Reading an antibody interface on a Rickettsia PIN domain protein

The target is a PIN domain protein from Rickettsia, possibly one domain of a longer chain. The site is mostly helical, with adjoining loops, and mixes aromatic, aliphatic and charged side chains.

Target sequence: MIGIDTNILVRYLTEDDLVQSVKATELIKKYFGQENSIFINNIVICELVWVLEKGYKYSKEQIIMVLKEIFSTVEFSFENQQILWLSILEYETHKTDFLIF

Starting antibody Fv: VH: QVKLQQSGAEFVKAGASVKLSCKTSGYTSISPHIHWVKQSPGQGLEWIGEINLDDGETNYNQKFKGKATLTVDKSSSTAYMHLNSLTSEDSAVYYCTSITLNSASWGQGTTVTVSS VL: DIELTQSPLSLPVSLGDQASISCTSSQSLVAPADFIFLHWYLQKPGQSPKLLIYTASDRKSGVPDRFSGSGSGTDFTLKISRVEAADLGIYFCSQILELPYTFGGGTKLEIK

The predicted pose of the binder on its target:
Amino acid sequence: MIGIDTNILVRYLTEDDLVQSVKATELIKKYFGQENSIFINNIVICELVWVLEKGYKYSKEQIIMVLKEIFSTVEFSFENQQILWLSILEYETHKTDFLIF
Amino acid sequence: QVKLQQSGAEFVKAGASVKLSCKTSGYTSISPHIHWVKQSPGQGLEWIGEINLDDGETNYNQKFKGKATLTVDKSSSTAYMHLNSLTSEDSAVYYCTSITLNSASWGQGTTVTVSS
Amino acid sequence: DIELTQSPLSLPVSLGDQASISCTSSQSLVAPADFIFLHWYLQKPGQSPKLLIYTASDRKSGVPDRFSGSGSGTDFTLKISRVEAADLGIYFCSQILELPYTFGGGTKLEIK
């Protein structure tokens, strides 16, 4: 199991440059088919939301879609899966900033 | 790939108004913002403002409030900038652009020439 | 507003020289996850600006590796290891951390 930082996760999700996206994808590819082999901590998730909103100018709906895709990725593991899911649902249903409980 | 096609050069008298257009195509970006930038001889590049193509929300540089008005036609994916009460200081090249943390696409620019 | 100051304003070179361009910000451009909200552009005569470097140091796809960006905080540098004729034009730094976005005054890279 490896932990990934926000920069790697952002490049993987946004494909922001073909060369750098390939490097991020190849790092993650080493763990394809291995359930819960890539650890994403809560700080990384919060930083991801901030960067997508402020840097990439994603709408709230687009950020929610990204978060749900991350949550449903079998290779990813989280600090607390139940708390993360509740946090995503709260973000989706209320006019508040994203916050992990 | 986002492509930005701008309207042609404008030659207008002082006191008149002009409406510039920026048609977007190939838009598959999840960032719907179009920015406008002024390039004056000798003054470099100045950000005018931005408009969200999806909902029409705008943000303006305080310097250009009252001078520039940004609108959008969602059906044609076209952003517009209206410049009013033109003076010789408004003579410049105006760009529309799509800028994010990892990308920037610029239109070819529209030259506005204001005569007295 | 965040002010960007470029140096030098004019940079005459011979082909094959190394070139170095400085950009200084009135406040830090470092954001969470150490993202740096600074871009470098090249504007060739008669053309719109083209993105060369994003986030201070990342080359845009298709940009030659003789271009390199560095710096953090408030002080940034663009280097060209071996200047070619295609590199001539005006270089701008730009910040996208806060509205209004702002640009450096430009550096004209030209032949001696």

All structures and binding outcomes here are computational estimates, and none has been measured. Numbering is sequential along each chain. Antibody residues carry VH or VL, and unprefixed residues are the target's. Each design is made from and compared with the baseline, the best design so far.

Design 1 makes VL F35N, replacing a CDR-L1 ring that lies against N7, V10 and V51. The modelled interaction gets weaker. No reliable binding mode emerges, and a small polar amide is probably a poor cover for two valines.

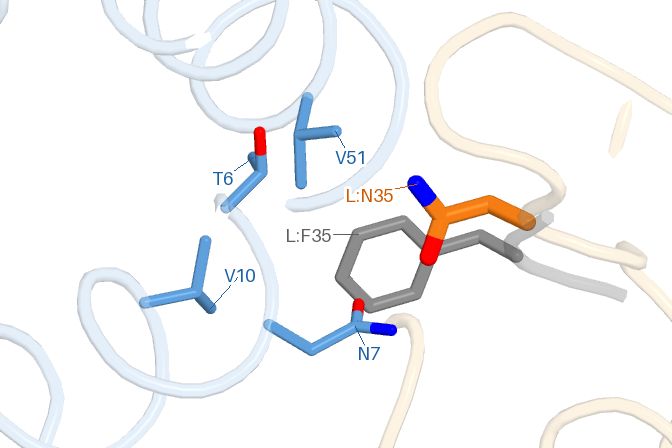
VL F35N near T6, N7, V10 and V51, with the old side chain gray, the new one orange and target residues blue. Only one of the repeated predictions is pictured each time, with dashes for its possible hydrogen bonds; the text goes by what most predictions agree on, which may be fewer bonds.

Design 2 makes VH H33Y, where the histidine only grazes K57. It is superior by the score and becomes the baseline. The tyrosine packs against K57, VH S31 gains packing and a hydrogen bond to that lysine's backbone, and VH E50 forms a salt bridge with it. The larger ring may hold the flexible lysine where these partners can reach it.

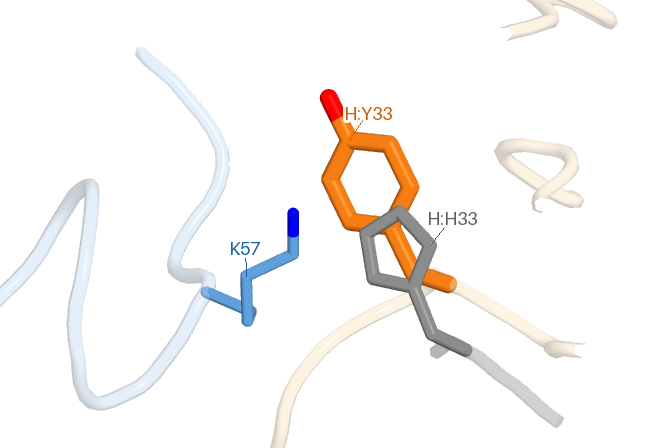
VH H33Y beside target K57.

Design 3 combines VH S31P, VH L101F and VL F37P. The serine holds K57, the leucine contacts G55 and Y56, and the phenylalanine covers W50 and G55. The result is inferior by the score. VH F101 keeps a backbone hydrogen bond to G55 and reaches W50, but neither proline makes steady contact, which plausibly outweighs that gain.

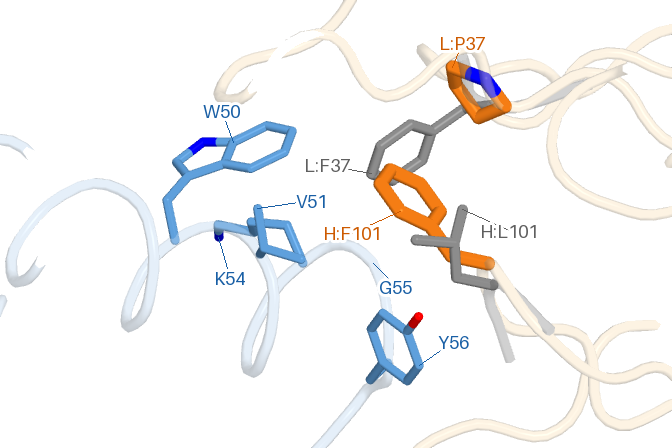
VH L101F and VL F37P around target W50, G55 and Y56.

Design 4 brings VH S29F, VH P32F and VL D58Y. The serine's backbone bonds to Q62, the proline brushes K57, S59 and Q62, and the aspartate pairs with R11. Modelled binding weakens. The tyrosine rests on R11 and Q20 without a salt bridge, and neither phenylalanine engages steadily. Several K57 contacts also disappear, suggesting that the added bulk disturbs CDR-H1.

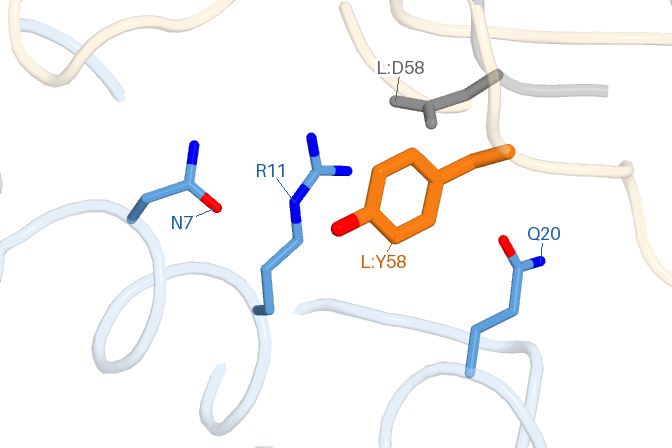
VL D58Y with target N7, R11 and Q20.

Design 5 makes VH T100V at a CDR-H3 position touching Y56. The modelled interaction gets stronger, and the substitution is kept. Valine contacts both Y56 and K57. Exchanging a hydroxyl for a methyl preserves the branched shape and probably suits the aromatic ring and the lysine's hydrocarbon stem.

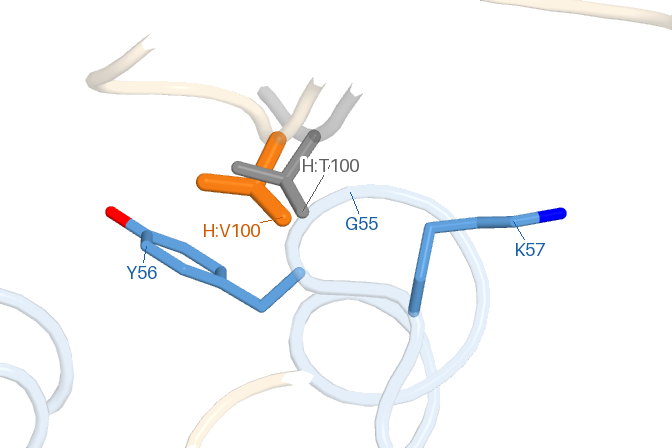
VH T100V beside target G55, Y56 and K57.

Design 6 tries VH L101Y, VH N102R and VL S61G. The leucine sits on G55 and Y56, the asparagine bonds to D16 and touches Y56, and the serine skims D17. It is far inferior by the score. The complex cannot be placed confidently, so crowding by two larger CDR-H3 residues is only a guess.

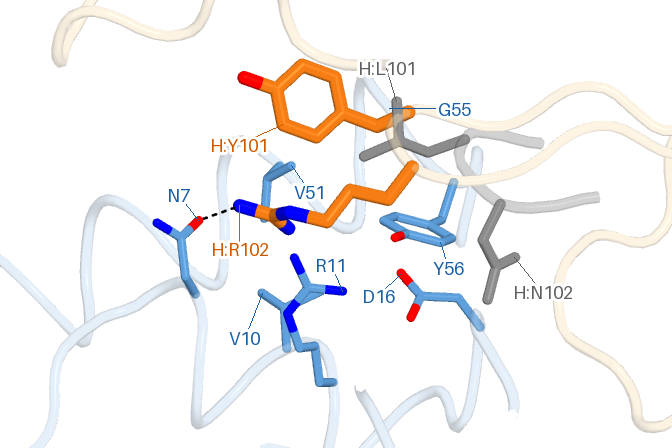
VH L101Y and VH N102R near target R11, D16, G55 and Y56.

Design 7 makes VH Y33F, VL Y54L and VL Y101R. The first tyrosine lies against K57, the second is a framework residue without steady contact, and the third just reaches K57. The modelled interaction gets much weaker. Both K57 contacts persist and the leucine picks up L18, so the contacts do not explain the drop.

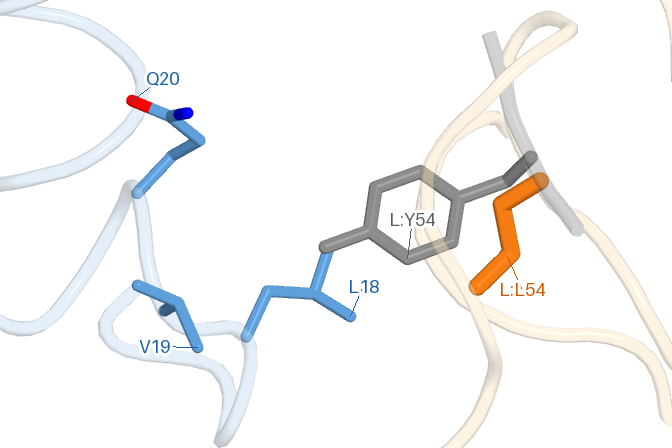
VL Y54L near target L18, V19 and Q20.

Design 8 combines VH Y27I, VH S31H and VL A31I. The tyrosine has no lasting contact, the serine bonds to the K57 backbone, and the alanine touches W50. By the score it is greatly inferior. No dependable pose results. The two small residues may occupy tight spaces, but no single substitution can be blamed.

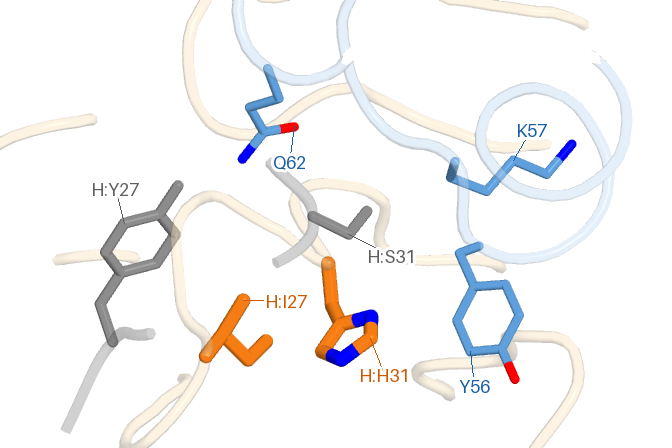
VH S31H and VH Y27I with target Y56, K57 and Q62.

Design 9 makes VH I30P, VH L53M and VL A33G. The isoleucine touches Y58 and bonds through its backbone to Q62, the leucine has no steady contact, and the alanine meets T6. Modelled binding strengthens, and all three carry forward. Proline preserves both contacts, methionine remains unengaged, and glycine trades T6 packing for a backbone hydrogen bond to N7. That bond or a stiffer CDR-H1 could help, though neither is tested alone.

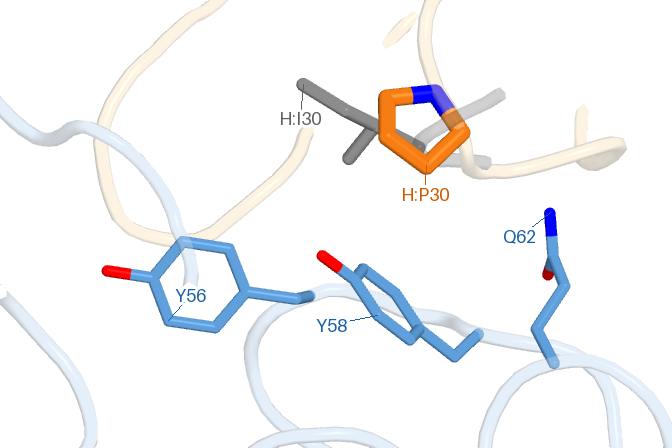
VH I30P near target Y56, Y58 and Q62.

Design 10 makes VL F35I, again replacing the ring over N7, V10 and V51. This is inferior by the score. Isoleucine reaches only V51, and although VL G33 gains a backbone bond to E47, VH S31 and VH V100 lose their hold on K57. Alongside design 1, this suggests that the ring's reach matters, and that hydrophobicity alone is insufficient.

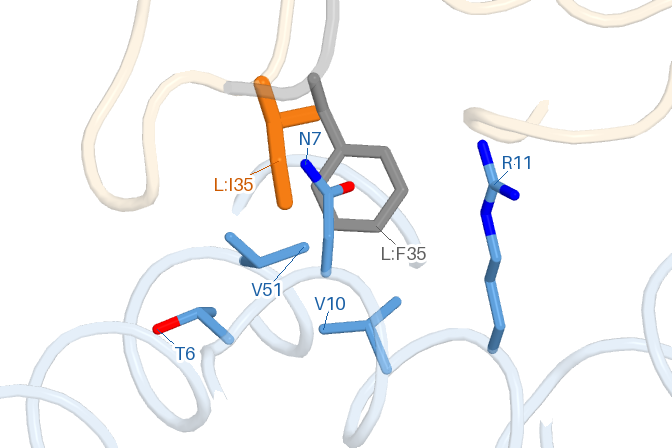
VL F35I among target N7, V10 and V51.

Design 11 combines VH V100T, VL A31G and VL K60E. The valine contacts Y56 and K57, the alanine meets W50, and the lysine grazes D17. The score is essentially unchanged, and the baseline stays. Threonine keeps only Y56, the other two lose contact, VL F37 leaves G55, and VL D58 sits near the like-charged D17. The contacts do not explain why this costs so little.

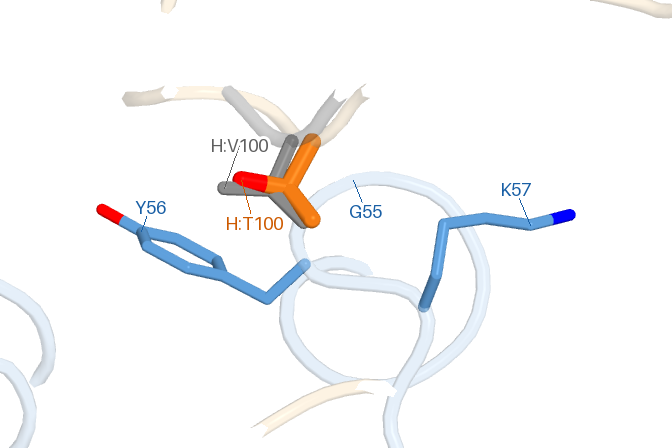
VH V100T beside target G55, Y56 and K57.

Design 12 tries VH E50L, VL P32I and VL S61G. The glutamate pairs with K57, the proline lies on E47 and W50, and the serine's backbone bonds to D17. The modelled interaction becomes far weaker, with no trustworthy pose. Leucine cannot form the salt bridge, a likely cost that is not separated from the others.

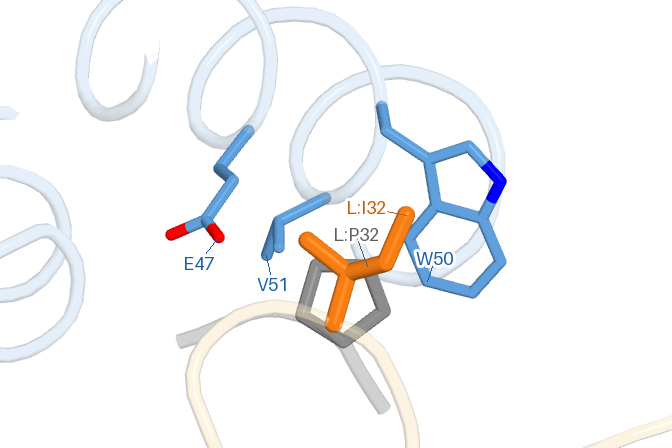
VL P32I near target E47, W50 and V51.

Design 13 makes VL G33D, where glycine's backbone bonds to N7. It proves far inferior by the score. Aspartate presses against T6 and E47, and the N7 bond is gone. Repulsion between the neighboring carboxylates is a likely cause.

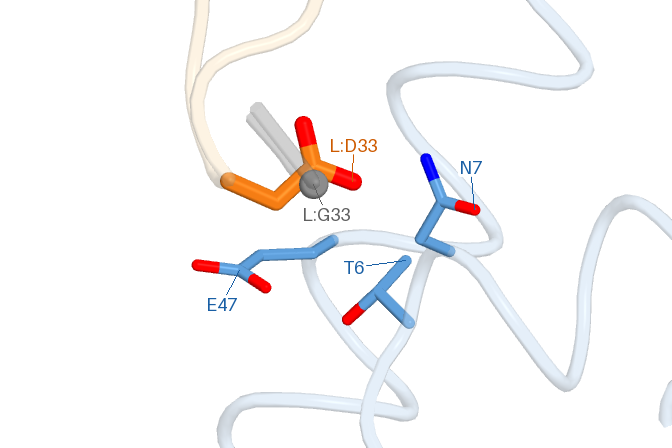
VL G33D with target T6, N7 and E47.

Design 14 makes VL P32I alone, changing the proline on E47 and W50. The modelled interaction weakens. Isoleucine touches the same two residues, so the difference may lie in how proline constrains the shape of CDR-L1.

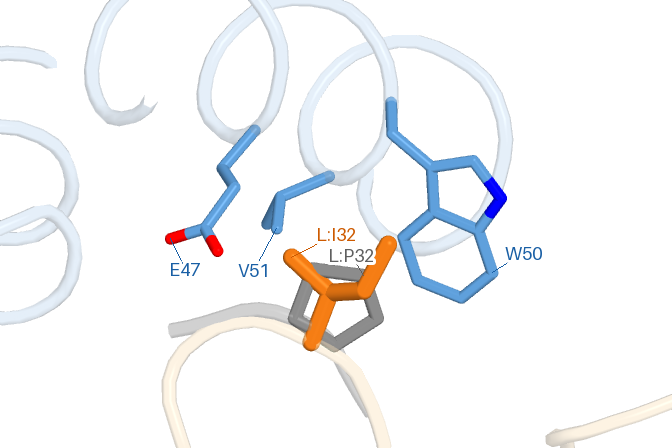
VL P32I beside target E47, W50 and V51.

Design 15 makes VL L97D at a CDR-L3 leucine that only brushes W50. The score rates it far inferior. Aspartate makes no steady contact, and the hydrogen bonds from VH S31 to K57 and VL G33 to N7 vanish. The leucine may support nearby loops in a way a charged group cannot.

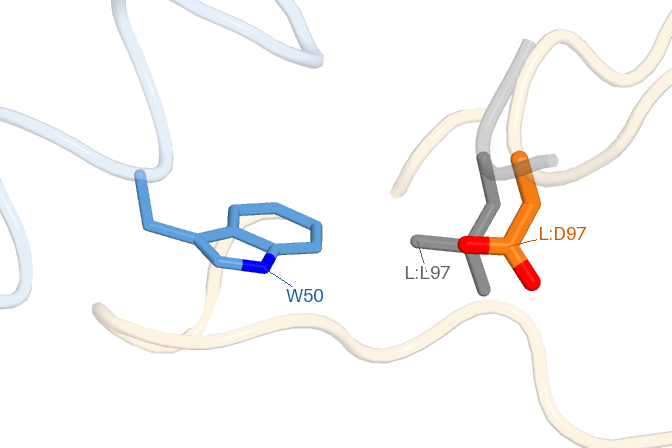
VL L97D near target W50.

Design 16 combines VH I34L, VH V100T and VL A56G. Only the valine has steady target contacts, with Y56 and K57. Modelled binding gets much weaker. Threonine retains just Y56, and VH S31 loses its K57 bond. Since design 11 tolerates the same reversion, the other two substitutions may contribute by altering loop support.

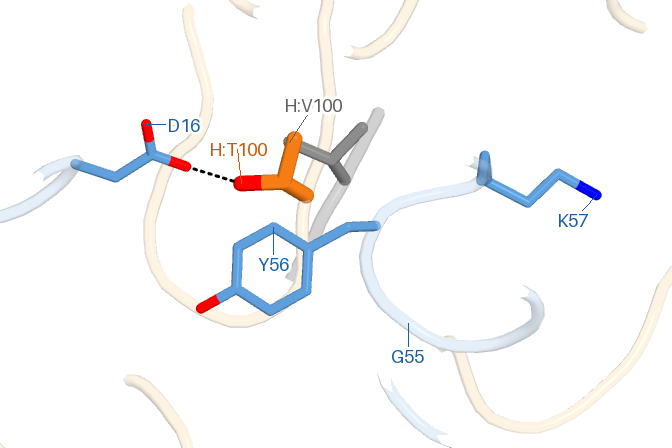
VH V100T with target D16, G55, Y56 and K57.

Design 17 makes VH V100Q, VH N102F and VL P32Y. The valine touches Y56 and K57, the asparagine Y56, and the proline E47 and W50. It is greatly inferior by the score. No convincing pose is found, perhaps because three larger side chains overfill the interface.

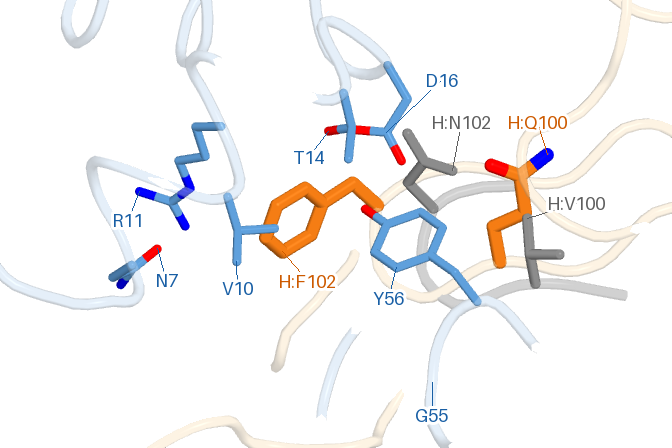
VH N102F and VH V100Q near target R11, D16, G55 and Y56.

Design 18 makes VH N102V, replacing the asparagine against Y56. The modelled interaction is much weaker. Valine touches D16 and Y56, and VL Y54 and VL Y101 gain hydrogen bonds to D17 and K57, respectively. However, the VH S31 and VL G33 hydrogen bonds are lost, as is VH V100 packing on K57. A branched nonpolar residue beside D16 may shift the whole fit.

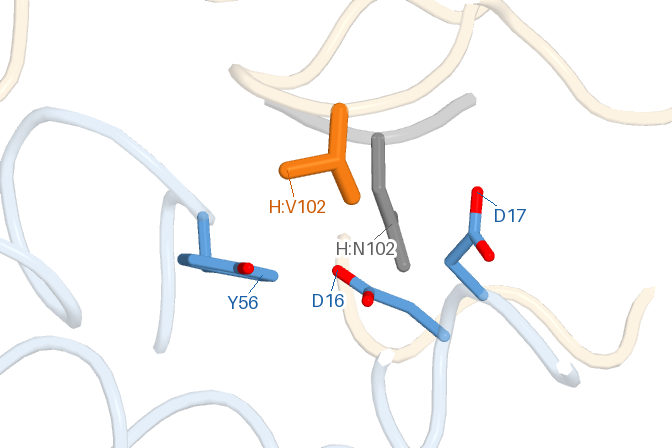
VH N102V beside target D16, D17 and Y56.

The best overall is design 9, far superior to the start by the score and with a confidently predicted interface. It carries VH I30P, VH H33Y, VH L53M, VH T100V and VL A33G.

Final sequence: VH: QVKLQQSGAEFVKAGASVKLSCKTSGYTSPSPYIHWVKQSPGQGLEWIGEINMDDGETNYNQKFKGKATLTVDKSSSTAYMHLNSLTSEDSAVYYCTSIVLNSASWGQGTTVTVSS VL: DIELTQSPLSLPVSLGDQASISCTSSQSLVAPGDFIFLHWYLQKPGQSPKLLIYTASDRKSGVPDRFSGSGSGTDFTLKISRVEAADLGIYFCSQILELPYTFGGGTKLEIK

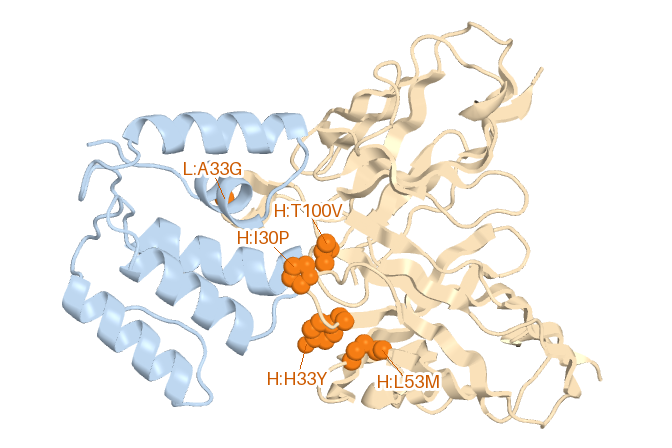
The final complex, with the target pale blue, the binder pale orange and side chains that differ from the start as orange spheres.

The predictions favor surrounding K57 with complementary partners: a ring at VH Y33, a carboxylate at VH E50, a small hydrogen bonding side chain at VH S31 and a compact hydrophobe at VH V100. Nearby, VH L101 pairs with the G55 backbone, VH N102 rests on Y56 and is preferred to valine, and VH P30 meets Y58 and Q62.

On the helical face, they favor a broad aromatic at VL F35, proline at VL P32 and a small uncharged residue at VL position 33. VL A31 and VL F37 cover W50 while VL D58 pairs with R11, although these are only varied in combinations. The predictions argue against negative charge beside E47 or at VL L97, against shrinking VL F35, and against enlarging several loop residues at once. New contacts generally fail to compensate when the network around K57 comes apart.